# Mutating a minibinder against very short patch repair endonuclease

The target was the very short patch repair endonuclease of Pseudomonadota.

Target sequence: MKPKIIQIPDAIRSATMRAVKSANTKPEMIVRSLAHRLGFRFRLHCKALRGCPDLVFAARRKAIFVNGCFWHGHDCRRGARTPKTNVVYWRTKIANNRRRDAAAQADLAAAGWAVLTVWECETRSLETLRTRLLSFLS

Starting binder sequence: MRKDIKMLIKVLEMIFAVIREQFNEPIKESLMELNMFFLTIVDDAEEDDDFKEIYKQLKIAKPKFEKVLKSKSGDEGYENLKKLLKQLKKI

Backbone model:
């Protein structure tokens, strides 16, 4: 049996997922760096919590999600972009992400966690982001 | 920026190596997701004056990527992806 001459989807899909995930790296690094400079202690990408928040402040029971605007359907210029092809595929994928986000936030809230969502476009002003982080984490 | 473009090119080259023989749903899905990754790079370049020259080249690549997504066969995908890769490698 050999099928596996065509296991290229595994390697290509893995590489695709790494590339797509790297698109969120810059906003996440901005938020992490700023939270660290402000003196807060946190863990990254805690898989024990529903939705795997990007930053987890366990002592404070607070979690931050850093979301790509397109991938999670933010109401902004990047999030409003609609691909000219495969519209149904993208509408479905974004809708699924929004449902997953809402469910994770509801579950965390029910478990006593406070949750903040920082959108990719909201990391452009460090002054505004700093104020939001201090307000949320203090 | 250039690391993101190199990463995009690397994955597109992996697809290029097989697209003629394996023009199937997993390949099409990867191309759709890579297009959104590409558009994020375009947005980042548009929003940062330091990347103005790169942005011009990305804008030229944009319709070429759209042709790849509209390809109806592996042969068509191969030719369209070849043109896209040629444009991206100029950056």
């Amino acid at each position: 049996m050999k099928p596996k001459i065509i296991q290229i989807p595994d390697a290509i899909r893995s590489a695709t997922m790494r590339a797509v995930k790297s698109a969120n790296t810059k906003p996440e690094m901005i938020v992490r760096s700023l939270a660290h400079r402000l003196g807060f202690r946190f863990r990254l990408h805690c898989k024990a919590l529903r939705g795997c928040p990007d930053l987890v402040f366990a002592a404070r029971r607070k979690a931050i999600f850093v979301n790509g605007c397109f991938w999670h359907g933010h109401d902004c210029r990047r999030g409003a972009r609609t691909p000219k092809t495969n519209v149904v595929y993208w509408r479905t994928k974004i809708a699924n992400n929004r449902r997953r986000d809402a469910a994770a936030q509801a579950d965390l809230a029910a478990a006593g966690w406070a949750v903040l969502t920082v959108w990719e476009c909201e990391t452009r002003s460090l002054e505004t982001l700093r104020t939001r982080l201090l307000s949320f984490l203090s | 920026m250039r690391k993101d473009i190199k990463m995009l090119i690397k994955v597109l080259e992996m697809i290029f190596a097989v697209i003629r023989e394996q023009f199937n749903e997993p390949i099409k899905e990867s191309l759709m997701e890579l297009n959104m990754f590409f558009l994020t790079i375009v947005d980042d370049a548009e929003e940062d004056d330091d990347f103005k020259e790169i942005y011009k080249q990305l804008k030229i690549a944009k319709p070429k990527f759209e042709k790849v997504l509209k390809s109806k066969s592996g042969d068509e995908g191969y030719e369209n992806l070849k043109k896209l890769l040629k444009q991206l490698k100029k950056i």

Every structure was computed, and every effect reflects a structure prediction model's score for the interface rather than a measurement.

## 1. V11I, E33F and M36A

In the starting binder, Val11 touched target Ala15, and Met36 lay against target Phe70, Trp71 and Trp90. Binder Glu33 met target Trp90, hydrogen-bonded to Tyr89 and paired with Lys93.

The mutant was superior by the score and became the parent. Ile11 kept the Ala15 contact, Ala36 still touched both tryptophans, and Phe33 nestled among target Met17, Trp71, Tyr89 and Trp90. A ring plausibly suited this aromatic patch, although its contribution was not isolated.

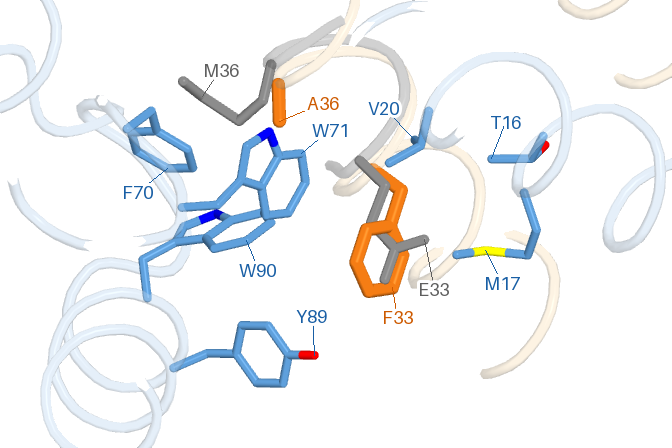
E33F and M36A near target Met17, Phe70, Trp71, Tyr89 and Trp90, with old side chains gray, new ones orange and target residues blue. Here and below, any dashes link polar atoms that lie close in one sampled model; a bond that most other predictions lack is treated as absent in the text.

## 2. I11Q and M32A

Binder Ile11 rested on target Ala15, while Met32 spanned target Asn86, Tyr89 and Trp90.

Computed binding went down sharply. The binder shifted, with Gln11 hydrogen-bonding to target Thr16, Ala32 only grazing target Pro83 and Thr85, and Ala36 leaving both tryptophans. Shortening the methionine may have removed an anchor, though the polar glutamine could also have contributed.

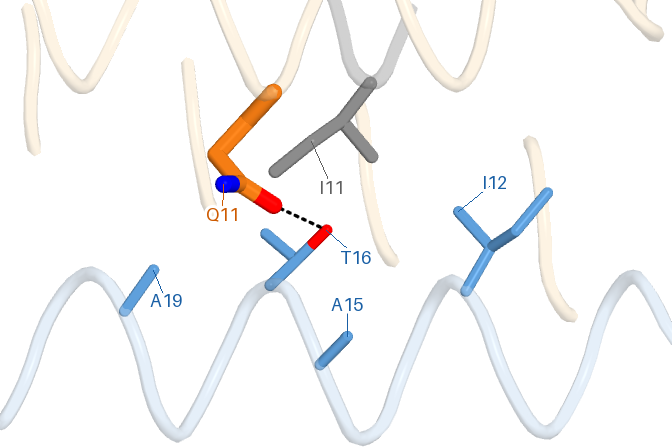
I11Q beside target Ile12, Ala15, Thr16 and Ala19.

## 3. E47D and L69N

Binder Glu47 formed salt bridges with target Arg77, Arg78 and Arg124, and Leu69 leaned on target Thr85.

The pair was predicted to be beneficial, and both mutations passed into the parent. Asp47 retained all three bridges and added a backbone hydrogen bond with Arg124, while Asn69 hydrogen-bonded to Thr85. Either new bond could explain the gain.

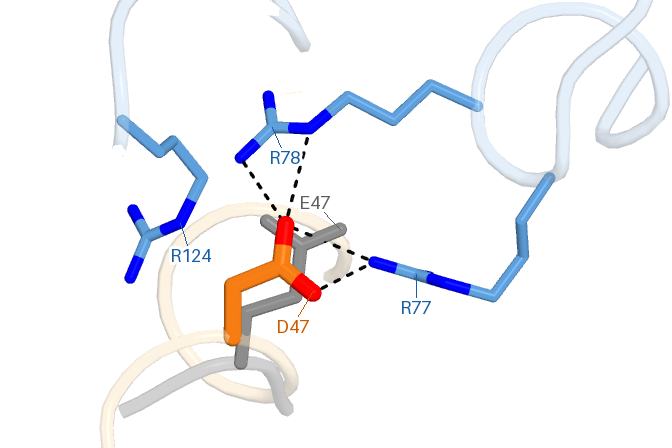
E47D among target Arg77, Arg78 and Arg124.

## 4. M14G and M32E

Binder Met14 covered target Ala11 and Ile12, and Met32 lay across target Asn86, Tyr89 and Trp90.

This mutant was far inferior by the score. It could not be placed reliably on the target, leaving no contacts to interpret. Both mutations removed nonpolar surface, and glycine may also have loosened the first helix.

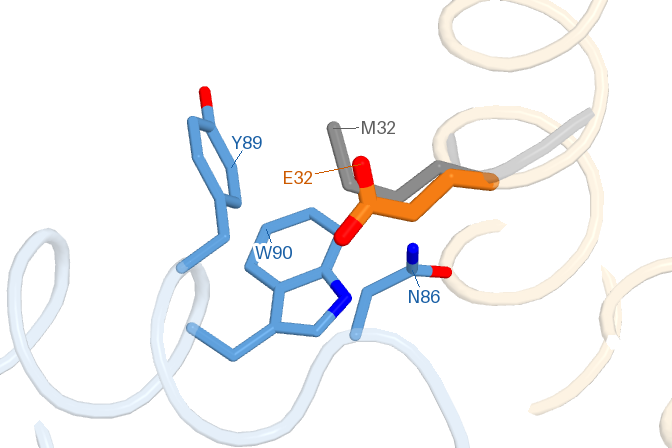
M32E, overlaid on the parent's pose, with target Asn86, Tyr89 and Trp90.

## 5. D4T and Y55E

Binder Asp4 made a salt bridge with target Lys26, whereas Tyr55 hardly reached target Arg81.

The mutations were predicted to be neutral, and the parent was kept. Neither new residue held a steady target contact, which suggested that the Lys26 bridge was dispensable.

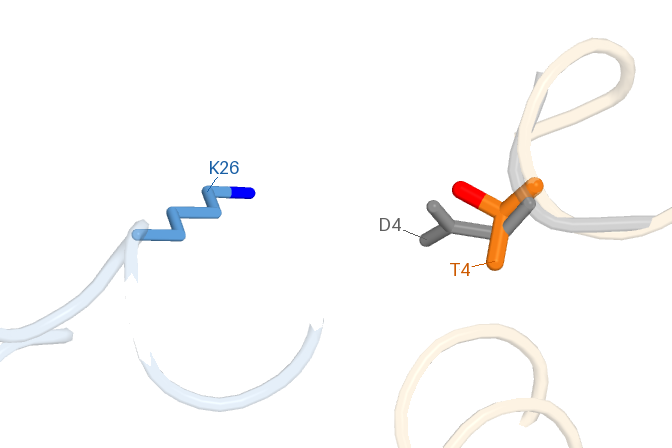
D4T near target Lys26.

## 6. D4K and F37N

Binder Asp4 paired with target Lys26, and Phe37 lay over target Ala19 and Ala23.

Computed binding fell steeply. Lys4 found no lasting partner, and Asn37 touched target Val20 in place of the alanines. An amide probably covered this nonpolar helix face poorly. Losing the bridge had been tolerated, but repulsion between Lys4 and target Lys26 remained possible.

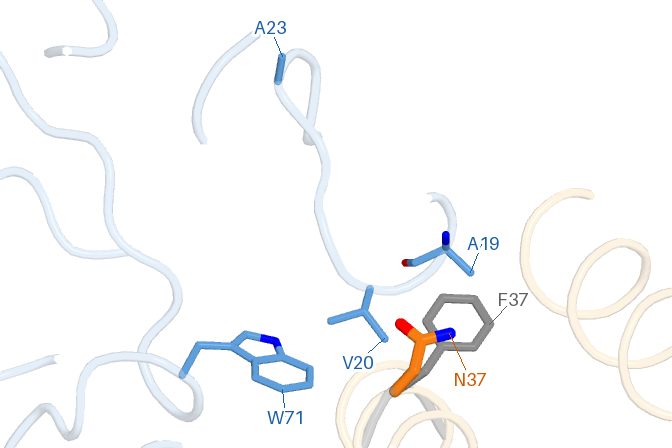
F37N with target Ala19, Val20, Ala23 and Trp71.

## 7. M32Y and D47E

Binder Met32 contacted target Asn86, Tyr89 and Trp90, while Asp47 engaged target Arg77, Arg78 and Arg124.

The combination was predicted to be strongly deleterious. Tyr32 kept those neighbors and hydrogen-bonded to Asn86, but binder Phe33 lost Tyr89, and Glu47 bridged only Arg124. Crowding at the aromatic patch, poorer charge pairing or both may have been responsible.

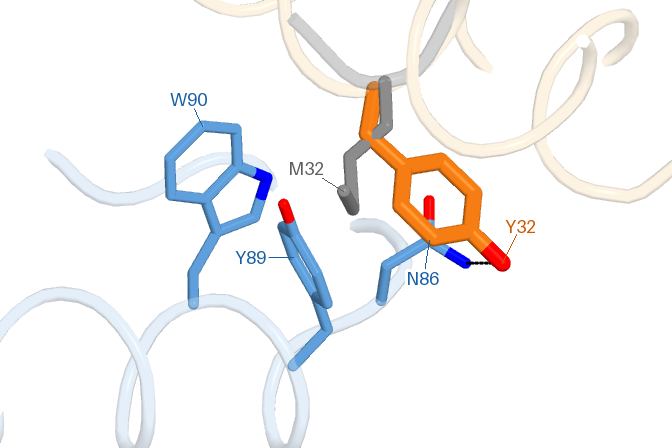
M32Y against target Asn86, Tyr89 and Trp90.

## 8. S30Q, F33G and N69L

Binder Ser30 touched target Thr16, and Asn69 hydrogen-bonded to target Thr85. Binder Phe33 was surrounded by target Met17, Val20, Trp71, Tyr89 and Trp90.

By the score, the mutant was much inferior. Gln30 gained a hydrogen bond to Thr16, but Gly33 and Leu69 only skimmed the target. Replacing an enclosed ring with glycine likely left a gap and weakened the helix, though the other mutations may have added to the loss.

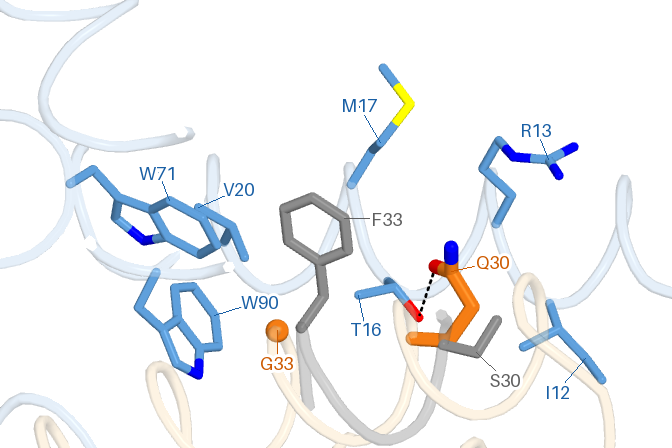
F33G and S30Q with target Ile12, Arg13, Thr16, Met17, Val20, Trp71 and Trp90.

## 9. I11A, F37V and D47E

Binder Ile11 sat on target Ala15, Phe37 covered target Ala19 and Ala23, and Asp47 bridged three target arginines.

Computed binding dropped a long way, and no trustworthy pose emerged. The target's small alanines may need large nonpolar partners to reach them, but no contacts were available to check this.

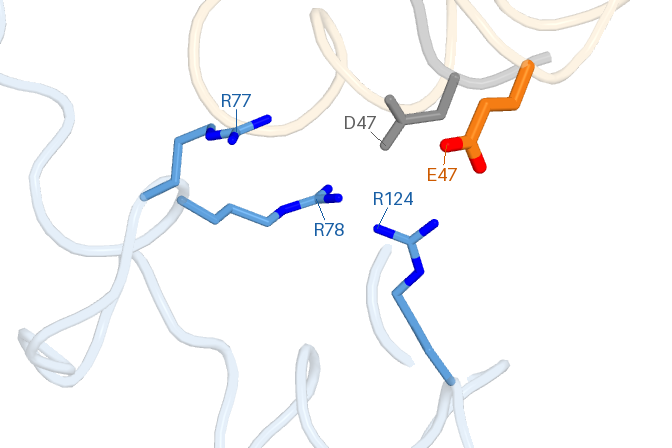
D47E with target Arg77, Arg78 and Arg124.

## 10. M14E, E29I and D47E

Binder Met14 met target Ala11 and Ile12, Glu29 brushed target Arg13, and Asp47 held the target's arginine cluster.

The prediction was strongly deleterious. Glu14 scarcely reached Ile12, and Ile29 only grazed target Tyr89. Glu47 kept all three bridges without the backbone hydrogen bond. Lost nonpolar contact at position 14 was a plausible cause, consistent with the mutant containing M14G.

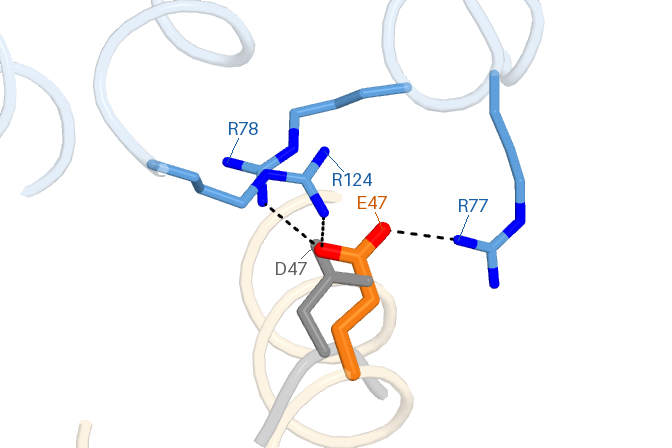
D47E facing target Arg77, Arg78 and Arg124.

## 11. I15V, M32Y and F33Y

Binder Ile15 touched target Ile12, while Met32 and Phe33 shared the patch around target Tyr89 and Trp90.

The mutant scored as far inferior, and its pose moved. Val15 stayed on Ile12 and Tyr33 hydrogen-bonded to target Lys93, but position 33 lost target Met17 and Val20, and neither new tyrosine contacted Tyr89. The patch may not have accommodated two hydroxyl-bearing rings.

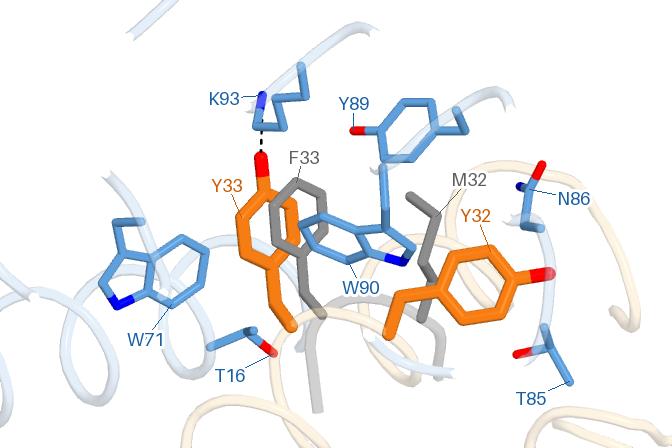
F33Y and M32Y near target Thr16, Trp71, Asn86, Tyr89, Trp90 and Lys93.

## 12. L39K and E66I

Binder Leu39 and Glu66 rested on a target loop, at Pro83 and Lys84 respectively.

Computed binding went down greatly. Ile66 had no stable contact, Lys39 lay against target Arg81, and binder Asp43 lost its bridge to target Arg77. Adding a positive charge and removing a negative one probably suited this basic surface badly.

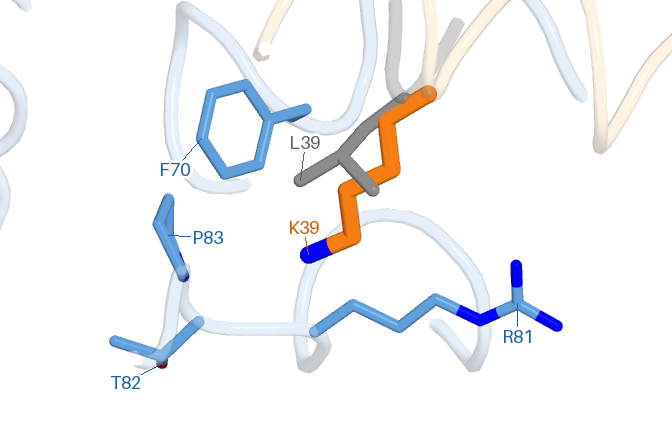
L39K beside target Phe70, Arg81, Thr82 and Pro83.

## 13. Q22N, D47E and N69L

Binder Gln22, in a loop, touched target Pro9. Binder Asp47 and Asn69 hydrogen-bonded with target Arg124 and Thr85 respectively.

These mutations were predicted to be deleterious. Asn22 just brushed target Ile5, both hydrogen bonds vanished, and Glu47 missed target Arg77. Undoing the two mutations of mutant 3 could have sufficed, so the effect of Q22N stayed unclear.

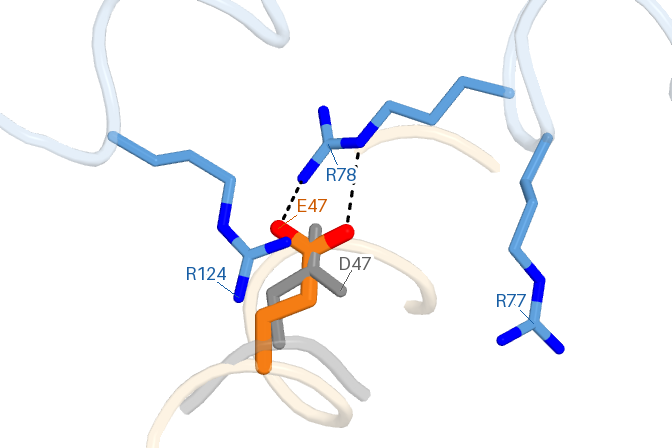
D47E alongside target Arg77, Arg78 and Arg124.

## 14. S30L and D43W

Binder Ser30 contacted target Thr16, and Asp43 formed salt bridges with target Arg77 and Arg81.

A large fall in computed binding followed. Leu30 moved onto target Ile12 and Arg13, Trp43 lay against target Phe70, Arg81 and Thr82, and binder Met32 lost target Trp90. The new packing apparently could not make up for the lost bridges and the disturbed aromatic patch.

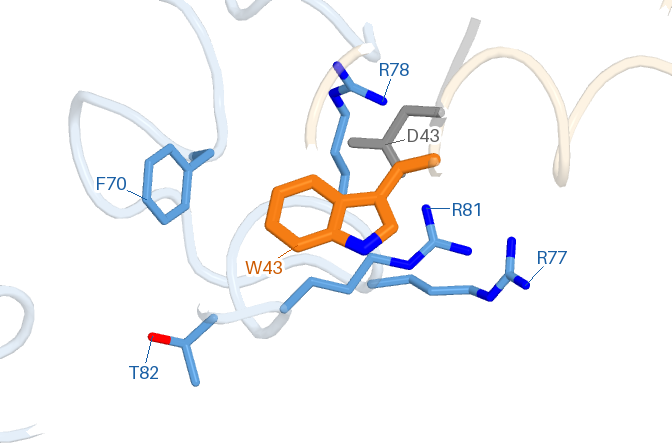
D43W with target Phe70, Arg77, Arg78, Arg81 and Thr82.

## 15. E29D and L39V

Binder Glu29 made marginal contact with target Arg13, and Leu39 pressed on target Pro83.

Though conservative, the pair was predicted to be highly deleterious. Asp29 remained marginal, Val39 touched target Arg81 instead of Pro83, and binder Asp43 lost target Arg77. Both replacements are shorter and less favorable in helices, which may have mattered, but the contacts did not fully explain so large a loss.

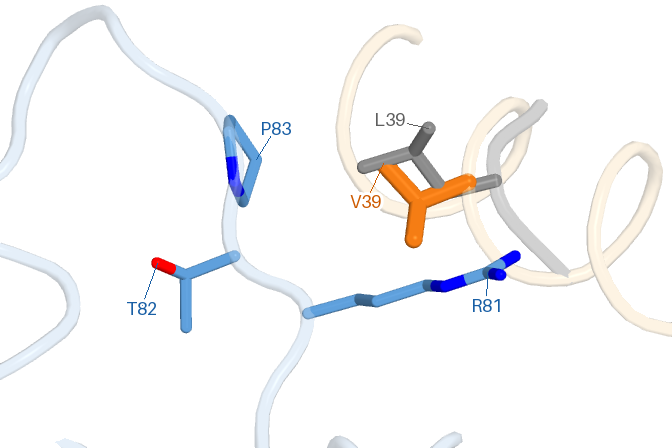
L39V near target Arg81, Thr82 and Pro83.

## 16. F33D, D47E and N69L

Binder Phe33 filled the target's aromatic patch, Asp47 engaged its arginine cluster, and Asn69 bonded to target Thr85.

The mutant was inferior by the score. Asp33 traded the ring's packing for salt bridges with target Arg13 and Lys93 and a hydrogen bond to Tyr89. Positions 47 and 69 lost their hydrogen bonds. The polar contacts of Asp33 may have partly compensated, since this loss was smaller than in the mutant containing F33G.

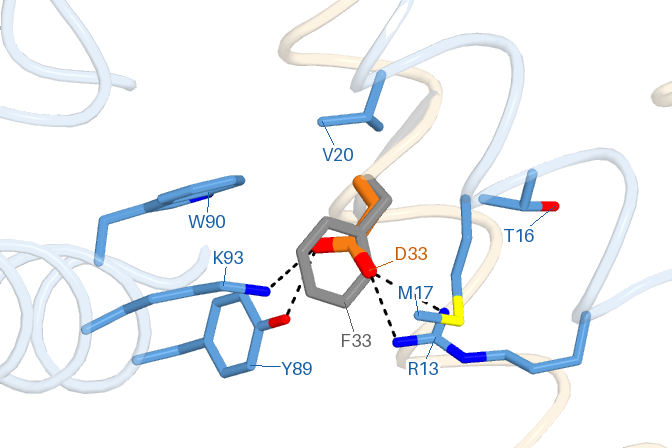
F33D among target Arg13, Met17, Val20, Tyr89, Trp90 and Lys93.

## What the predictions favored

The best design was mutant 3, which carried V11I, E33F, M36A, E47D and L69N. It was far superior to the start by the score, with a confidently predicted interface.

Final binder sequence: MRKDIKMLIKILEMIFAVIREQFNEPIKESLMFLNAFFLTIVDDAEDDDDFKEIYKQLKIAKPKFEKVNKSKSGDEGYENLKKLLKQLKKI

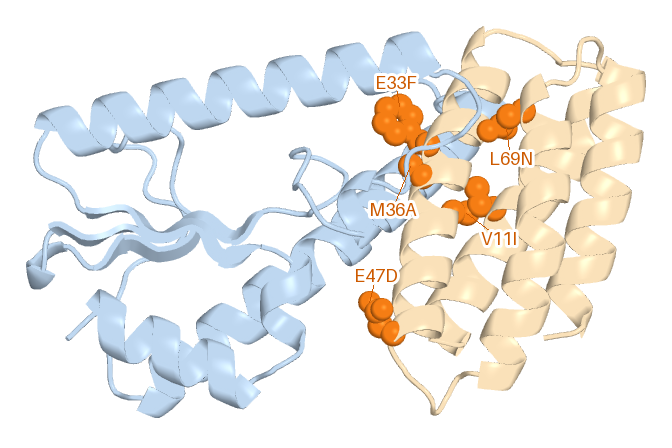
The final complex, with the target pale blue, the binder pale orange and side chains that differ from the start as orange spheres.

Because mutations always came in groups, the preferences of single positions remained inferences. Along the target helix from Ile8 to Ala23, the predictions favored sizeable nonpolar binder residues, notably Ile11, Met14 and Phe37. Around target Trp71, Tyr89 and Trp90, they favored a flexible Met32, an aromatic Phe33 and a small Ala36 on the binder.

The target's arginines were best matched by short acids, binder Asp43 and Asp47. At the target loop, the predictions favored binder Leu39 against Pro83 and a hydrogen-bonding Asn69 against Thr85. The bridge to target Lys26 appeared optional.

The predictions disfavored mutants that shrank the binder's nonpolar residues at 11, 14, 32, 33, 37 and 39 or made them polar, as well as those with tyrosine at 32, tryptophan at 43 or the longer glutamate at 47.